# Editing a minibinder against a gammaproteobacterial response regulator

The target is a response regulator from Gammaproteobacteria.

Target sequence: MKKILIIEDDDFKAQSLRDVFSTQSHDYHVTHVGALSEAISEINENEYFLILVDMAIPSHPSKVGGGSPISLLTGGIDILLELQYLGRSDPCIVVTQYPDIEISQGFYGLDEAPAVLNSELGCSVLACIKYDDENNEWEKQLSEILIKL

Starting binder sequence: MSSERYEIVRVERDGDGVAFVEIRVKVSPEEFRRLKRAAKEALRDVPDAFVVVSPAPGGFLRLRIFVFSSSKDEALELALRVLEEVL

This is the structural model for those sequences.
């Protein structure tokens, strides 16, 4: 009965994230969206036990036979700002393939990014985790955070 | 285009027919929440559009307006109407 939102446009990464919750002994309900427009709709309509946020996401879902949607390199920050606007406290974890995050025209490593997101933007995240499909370090980090929730 | 209060940063259209307008608006800190609310309200009755409002360095607000099935000119006109309503 714990609702999870995964915001991620890469299907392989999204499945890898989903698998973390299907191998746990808890009863999780996972919702996956791949675009900023869908993510904003979901967070306006529902509250979540945990939200996994990728930084780089498209503005909207791709149409079959259409071109590429506009890519938003820091679209994940917009999701965090929307939660702040709504006065929400849903726990959030950033899961990104990049070694740093652009915040207010500065670039910050993933270890320092949560503090900067808070001090510069008033956004709260539990952690920023680097995803890498060549190893399972991100999975270990995510699982350790889940145990503490 | 641009003025002293705002700058049109980007006007694009993607392969799905979604037009995108990015605007940087000069705002005071106490105006941010009012302008965010006003921008969302201005688009309330436009079902084919949505806006993302975020802070930007130097006392600016970043408005990004996405309009489905739209030309760049139509999206720009909508964006300018939103600016007239919120500024």
């Amino acid at each position: 009965m714990k609702k999870i939102l995964i915001i991620e446009d890469d299907d392989f990464k999204a499945q890898s994230l989903r698998d973390v919750f299907s191998t746990q002994s808890h009863d999780y309900h996972v919702t996956h969206v791949g675009a900023l427009s869908e993510a904003i709709s979901e967070i306006n309509e529902n509250e979540y036990f945990l939200i996994l946020v990728d930084m780089a996401i498209p503005s909207h879902p791709s149409k079959v036979g259409g071109g590429s949607p506009i890519s938003l390199l820091t679209g994940g920050i917009d999701i965090l700002l929307e939660l702040q606007y709504l006065g929400r406290s849903d726990p959030c974890i950033v899961v990104t393939q990049y070694p740093d995050i652009e915040i207010s025209q500065g670039f910050y490593g993933l270890d320092e990014a949560p503090a900067v997101l808070n001090s510069e933007l008033g956004c709260s995240v539990l952690a920023c985790i680097k995803y890498d499909d060549e190893n399972n370090e991100w999975e270990k980090q995510l699982s350790e955070i889940l145990i503490k929730l | 285009m641009s003025s002293e209060r705002y700058e049109i940063v980007r006007v694009e259209r993607d392969g799905d027919g979604v037009a995108f307008v990015e605007i940087r608006v000069k705002v005071s800190p106490e105006e941010f929440r009012r302008l965010k609310r006003a921008a969302k309200e201005a688009l309330r009755d436009v079902p084919d559009a949505f806006v993302v409002v975020s802070p930007a360095p130097g006392g600016f607000l970043r408005l990004r307006i996405f309009v489905f099935s739209s030309s760049k000119d139509e999206a720009l006109e909508l964006a300018l109407r939103v600016l007239e309503e919120v500024l």

All structures and binding effects described here are predicted by computation, and none has been measured.

## 1. K36->H and F50->A

The first mutant combines K36->H with F50->A, and predicted affinity falls relative to the starting design, which remains the baseline. In that design, binder K36 on helix 1 forms a salt bridge with target E82 and rests against Y85, while binder F50 on strand 3 meets target S37. The mutant has no reliable bound model. Losing charge at one site or bulk at the other could be responsible.

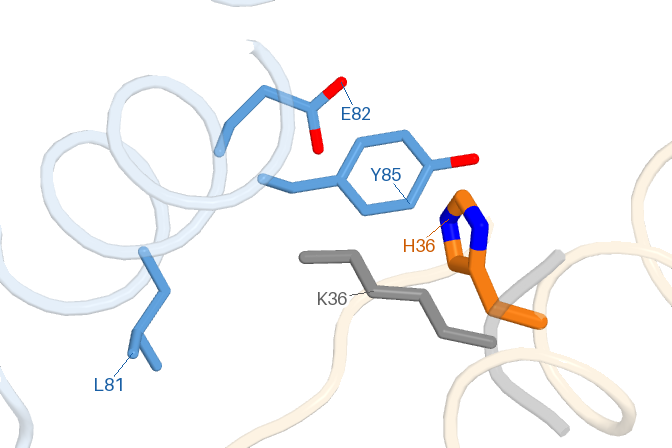
Binder K36->H, overlaid on the earlier pose, with the old side chain gray, the new one orange, and target L81, E82 and Y85 blue. Dashes in these pictures mark polar contacts in a single prediction; the text goes by what most predictions agree on, which may be fewer bonds.

## 2. G15->E, F20->R and K40->Y

With G15->E, F20->R and K40->Y, predicted affinity falls. In the baseline, the binder's loop residue G15 shares a backbone hydrogen bond with target G67, F20 on strand 2 lies against target I70, and K40 on helix 1 pairs with target E82. Each edit could disturb its contact, but the mutant's placement is too uncertain to show which does.

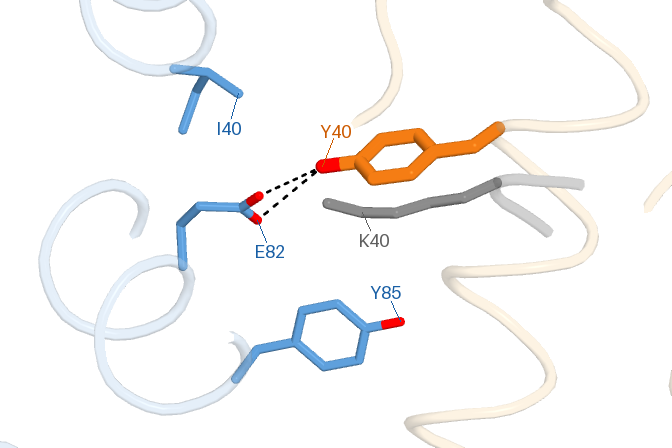
Binder K40->Y with target I40, E82 and Y85.

## 3. F66->Q

The single edit F66->Q lowers predicted affinity. Binder F66, on strand 4, sits against target S59, I70 and L72. No dependable pose emerges for the mutant, but a polar amide is probably a poor substitute for an aromatic ring on this largely nonpolar patch.

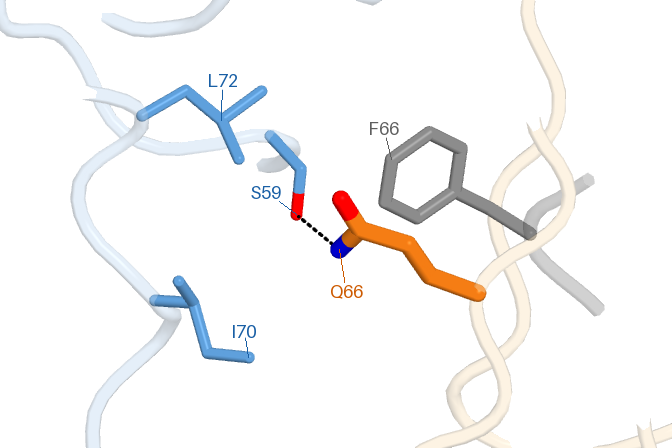
Binder F66->Q with target S59, I70 and L72.

## 4. R37->F and F50->L

Pairing R37->F with F50->L makes predicted affinity rise sharply. On helix 1, binder R37 only grazes target Y85, whereas F37 packs against it. Binder L50 keeps the old contact with target S37 and also reaches L36 and I40. Elsewhere, binder F32 gains contact with target L81, and binder R33 hydrogen-bonds to the backbone of target Y85.

Better hydrophobic fit is a likely explanation, although neither edit can be credited alone. Both enter the baseline.

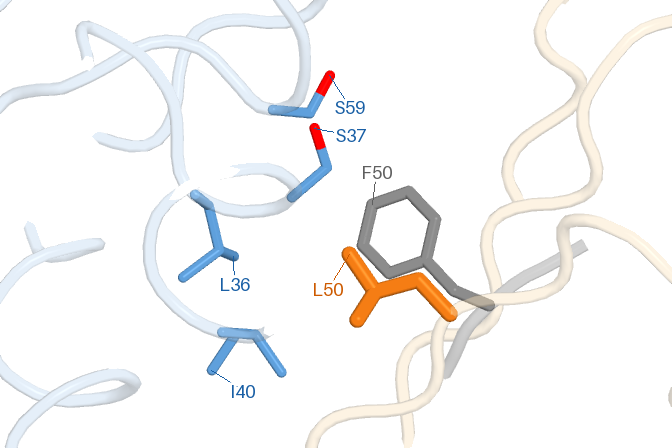
Binder F50->L with target L36, S37, I40 and S59.

## 5. E41->D

Shortening a helix 1 side chain by E41->D causes predicted affinity to fall. Binder E41 has no steady partner, while D41 touches and hydrogen-bonds to target Y85. However, the helix trades other contacts, gaining some with target Q84 while binder F32 leaves target L81 and binder R33 loses its bond to the target backbone. The trade may cost more than the new bond supplies, and E41 stays.

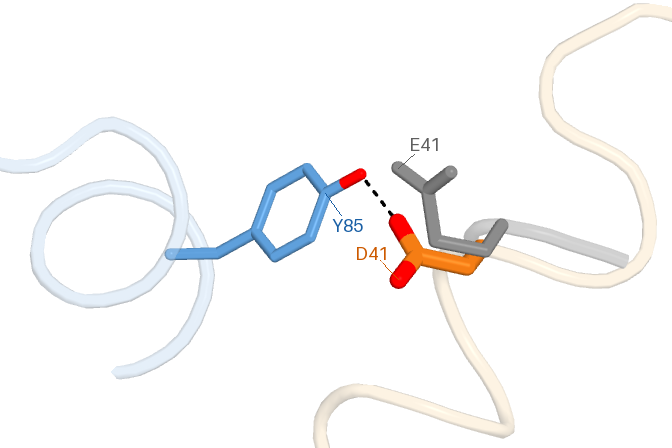
Binder E41->D with target Y85, the old binder overlaid on the new pose.

## 6. G15->N and F32->R

For the mutant carrying G15->N and F32->R, predicted affinity falls steeply. Binder N15 packs against target G67, which glycine only brushes in this baseline, but neighboring binder D16 loses its hold on target H60. On helix 1, binder R32 gives up the phenylalanine's contact with target L81 and scarcely reaches L121. A charge near these leucines seems unfavorable, though the loop edit may share the blame.

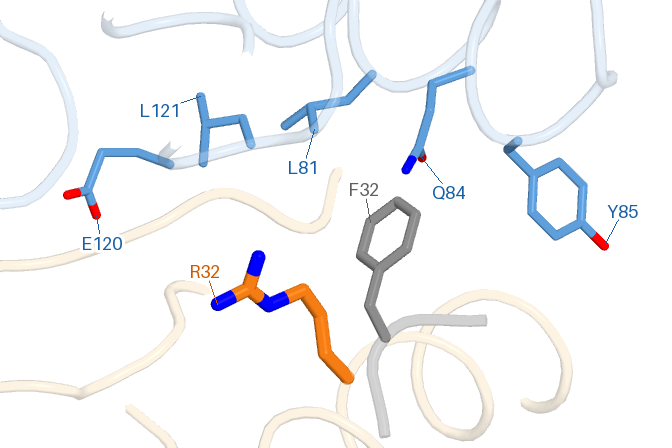
Binder F32->R with target L81, Q84, Y85, E120 and L121.

## 7. G15->Y, R33->T and V53->R

Together, G15->Y, R33->T and V53->R bring a large fall in predicted affinity. In the baseline, binder R33 lies along target Y85 and bonds to its backbone. Binder G15 skims target G66 and G67, and binder V53, on strand 3, skims target D78 and L81. Bulky replacements might crowd those sites, but without a trustworthy mutant pose the cause is unresolved.

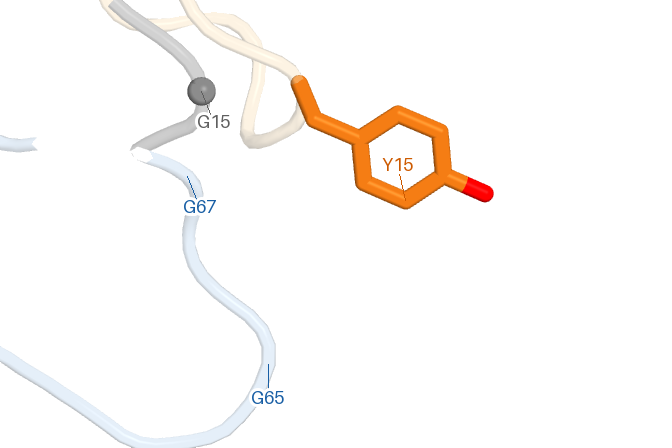
Binder G15->Y, overlaid on the earlier pose, with target G65 and G67.

## 8. D16->N

With the loop edit D16->N, predicted affinity rises. Binder N16 keeps the aspartate's hydrogen bond to the backbone of target G67 but drops its contacts with H60 and K63. Binder D14 now meets target P69 and binder L50 reaches target H60, while binder F37 eases away from target Y85.

These exchanges do not clearly explain the gain, though a neutral amide may be easier to place beside the target backbone than a charge. N16 is carried forward.

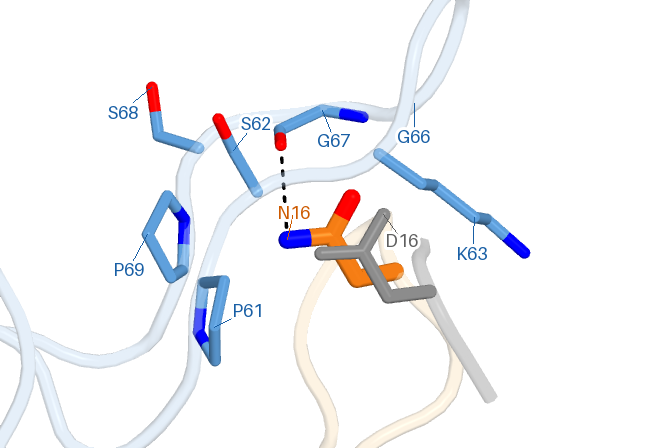
Binder D16->N with target loop residues including K63, G66, G67 and P69.

## 9. D48->N and F66->Q

When D48->N accompanies F66->Q, predicted affinity falls a long way. Binder D48, in a loop, hardly touches target H60, whereas binder F66 covers target S59, H60, I70 and L72. The mutant cannot be placed with confidence. Because F66->Q is also harmful alone in mutant 3, loss of the ring is the likelier cause, although D48->N may add to it.

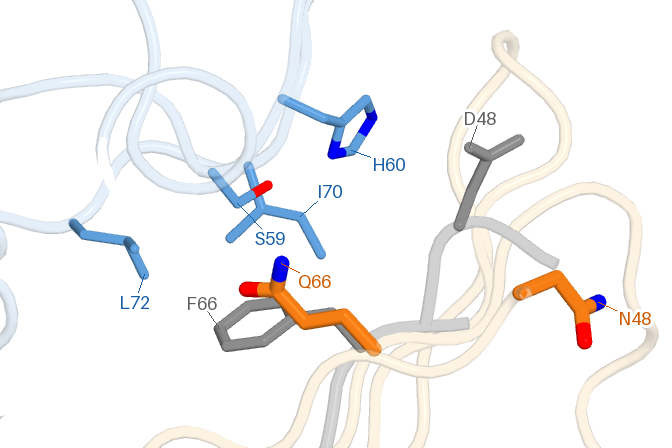
Binder F66->Q and D48->N with target S59, H60, I70 and L72.

## 10. P55->G

On its own, P55->G sends predicted affinity sharply down. Binder P55, on strand 3, rests on target L121, while G55 makes only glancing contact with target E102 and S104. The binder shifts, bringing its F32 against target I77 and L121 and taking its D14 away from target P69 and I70. Proline offers both a nonpolar ring and a restrained backbone, and losing either could account for the fall.

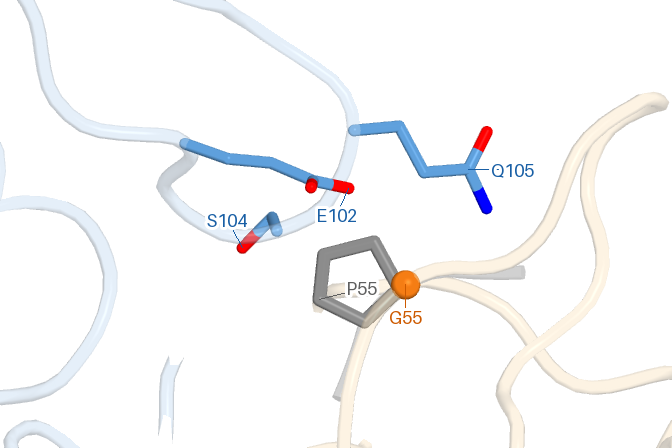
Binder P55->G with target E102, S104 and Q105, the old binder overlaid on the new pose.

## 11. N16->S and V18->L

The edits N16->S and V18->L leave predicted affinity essentially unchanged. Binder S16 loses the asparagine's bond to the backbone of target G67, and binder D14 parts from target P69 and I70. On strand 2, binder L18 keeps the valine's contact with target H60 and adds I70. Gains and losses may cancel, and the baseline retains N16 and V18.

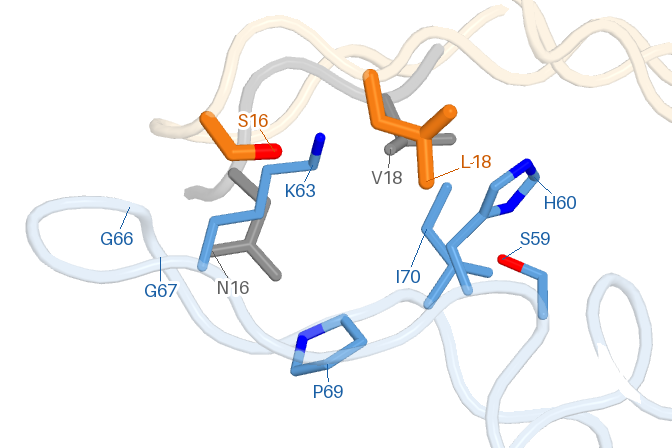
Binder N16->S and V18->L with target residues including H60, G67 and I70.

## 12. R33->Q and D48->E

After R33->Q and D48->E, predicted affinity falls heavily. Binder Q33 loses the arginine's hydrogen bond to the backbone of target Y85 and most of its packing there. Binder E48, like D48, stays at the fringe of target H60. Binder F32 also leaves target L81, and the salt bridge from binder K36 to target E82 breaks. This suggests a loosened helix 1, but the edits are not tested separately.

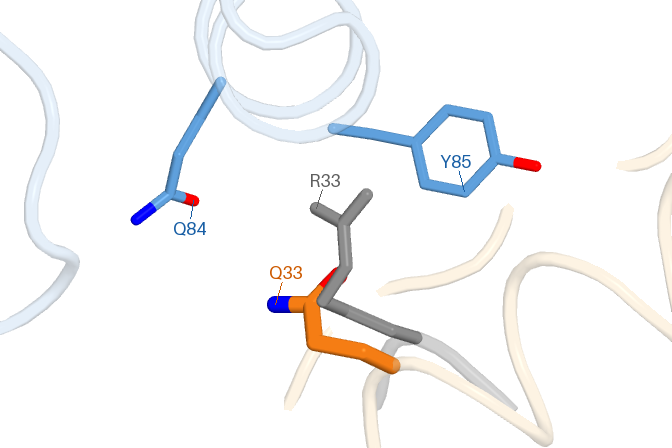
Binder R33->Q with target Q84 and Y85.

## 13. F32->T, F37->D and F66->Y

This mutant carries F32->T, F37->D and F66->Y, and its predicted affinity falls. Binder T32 loses the ring's contacts with target L81 and Y85, although binder D37 hydrogen-bonds to Y85, which F37 only brushes. Binder Y66 holds target S59 and L72 but releases H60 and I70, and binder F20 loses I70 too. The lost packing plausibly outweighs the added polar bond.

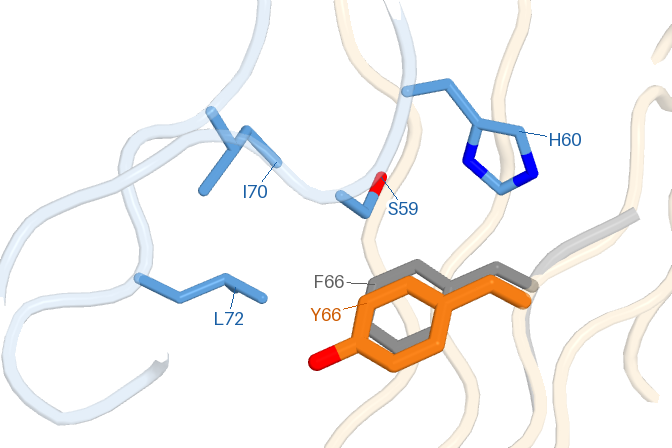
Binder F66->Y with target S59, H60, I70 and L72.

## 14. K36->R and P55->I

Combining K36->R and P55->I produces a steep fall in predicted affinity. Binder R36 lies against target L81, abandoning the lysine's salt bridge to E82 and contact with Y85, so conserving a charge need not conserve its partner. Binder I55 loses the proline's contact with target L121 and only skims Q105. Alongside mutant 10, this hints that proline's particular shape matters, though R36 may also contribute.

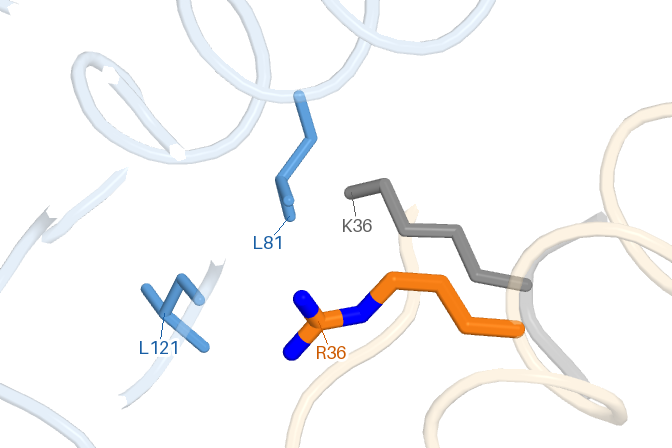
Binder K36->R with target L81 and L121, the old binder overlaid on the new pose.

## 15. V52->E and F68->D

With V52->E on strand 3 and F68->D on strand 4, predicted affinity rises. Binder E52 keeps the valine's contact with target D78 and adds L72, while binder D68 loses the ring's contact with target H60 and has no steady partner. The pose shifts: binder G15 and N16 engage target G66, binder P29 meets target Q105, and binder D14 leaves target P69 and I70.

The local contacts explain this poorly, especially as E52 brings a like charge close to target D78. The benefit may come from the overall repositioning. Both edits join the baseline.

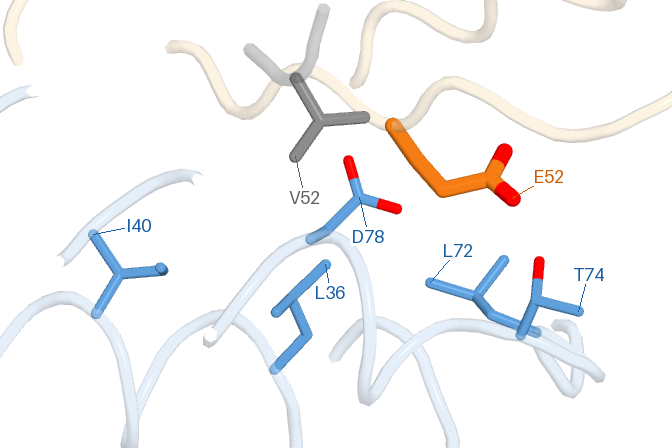
Binder V52->E with target L36, I40, L72, T74 and D78.

## 16. R33->L, K36->A and L61->A

Introducing R33->L, K36->A and L61->A raises predicted affinity. In the shifted baseline, binder R33 hydrogen-bonds to target Q84, whereas L33 settles against target L121. Binder A36 gives up the lysine's salt bridge to target D78 and its packing against L81, but binder K40 takes over both roles. Binder position 61, on strand 4, has no steady target contact before or after.

The new leucine contact and the substitution of one lysine's role by another may explain the gain, though no edit is isolated. All three are kept.

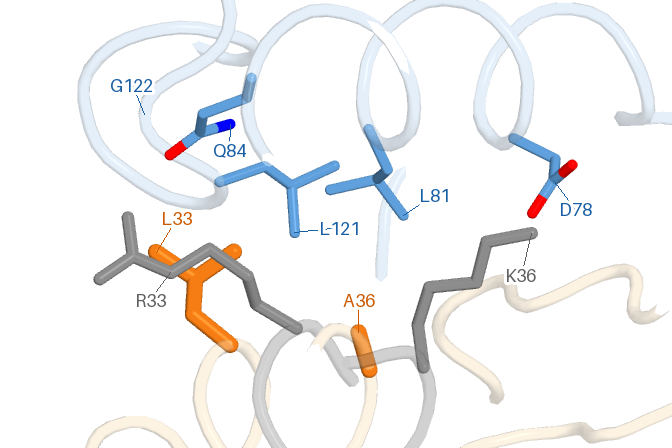
Binder R33->L and K36->A with target D78, L81, Q84, L121 and G122.

## The final design

Mutant 16 is the best design overall, with predicted affinity far above the start and a confidently modelled interface. It carries D16->N, R33->L, K36->A, R37->F, F50->L, V52->E, L61->A and F68->D.

Final binder sequence: MSSERYEIVRVERDGNGVAFVEIRVKVSPEEFLRLAFAAKEALRDVPDALVEVSPAPGGFARLRIFVDSSSKDEALELALRVLEEVL

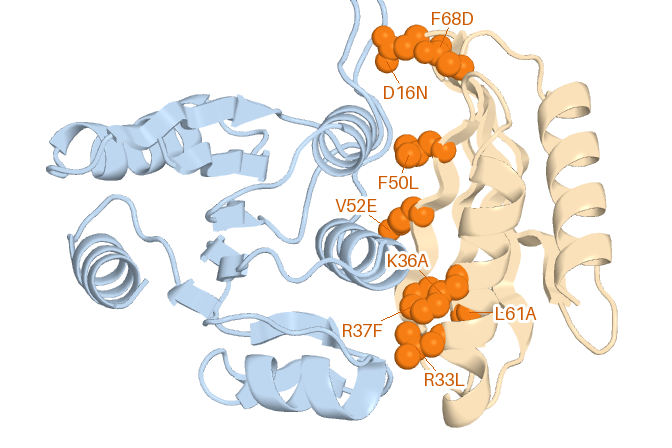
The final complex, with the target pale blue, the binder pale orange, and side chains that differ from the start as orange spheres.

## What this target wants from a binder

The predictions favor nonpolar packing from both the binder's sheet and its helix. On the sheet, F66 covers target S59, H60, I70 and L72, supported by binder V18 and F20. An aliphatic L50 fits against target L36, S37 and I40, and a rigid P55 meets target I77, S104 and L121. On helix 1, hydrophobic F32, L33 and F37 together cover target L81, Q84, Y85 and L121.

Polar contacts border these patches. Binder K40 offers a positive charge to target D78 and E82, binder R44 also pairs with E82, and binder E41 hydrogen-bonds to target Y85. Neutral N16 in the binder loop suits the target backbone at K63 and G67. Acidic binder E52 and D68 are favored as a pair, with D68 forming a salt bridge to target K63 in the final model.

The clearest things to avoid in the binder, each tested alone, are glutamine at 66, glycine at 55 and aspartate at 41. Replacing G15 or making position 32 polar also accompanies lower predicted affinity, though only in combined edits. Binder R33 and K36 can be given up in the final pose, so the predictions favor preserving the hydrophobic patches and a positive partner for the target's acidic helix over keeping every original polar contact.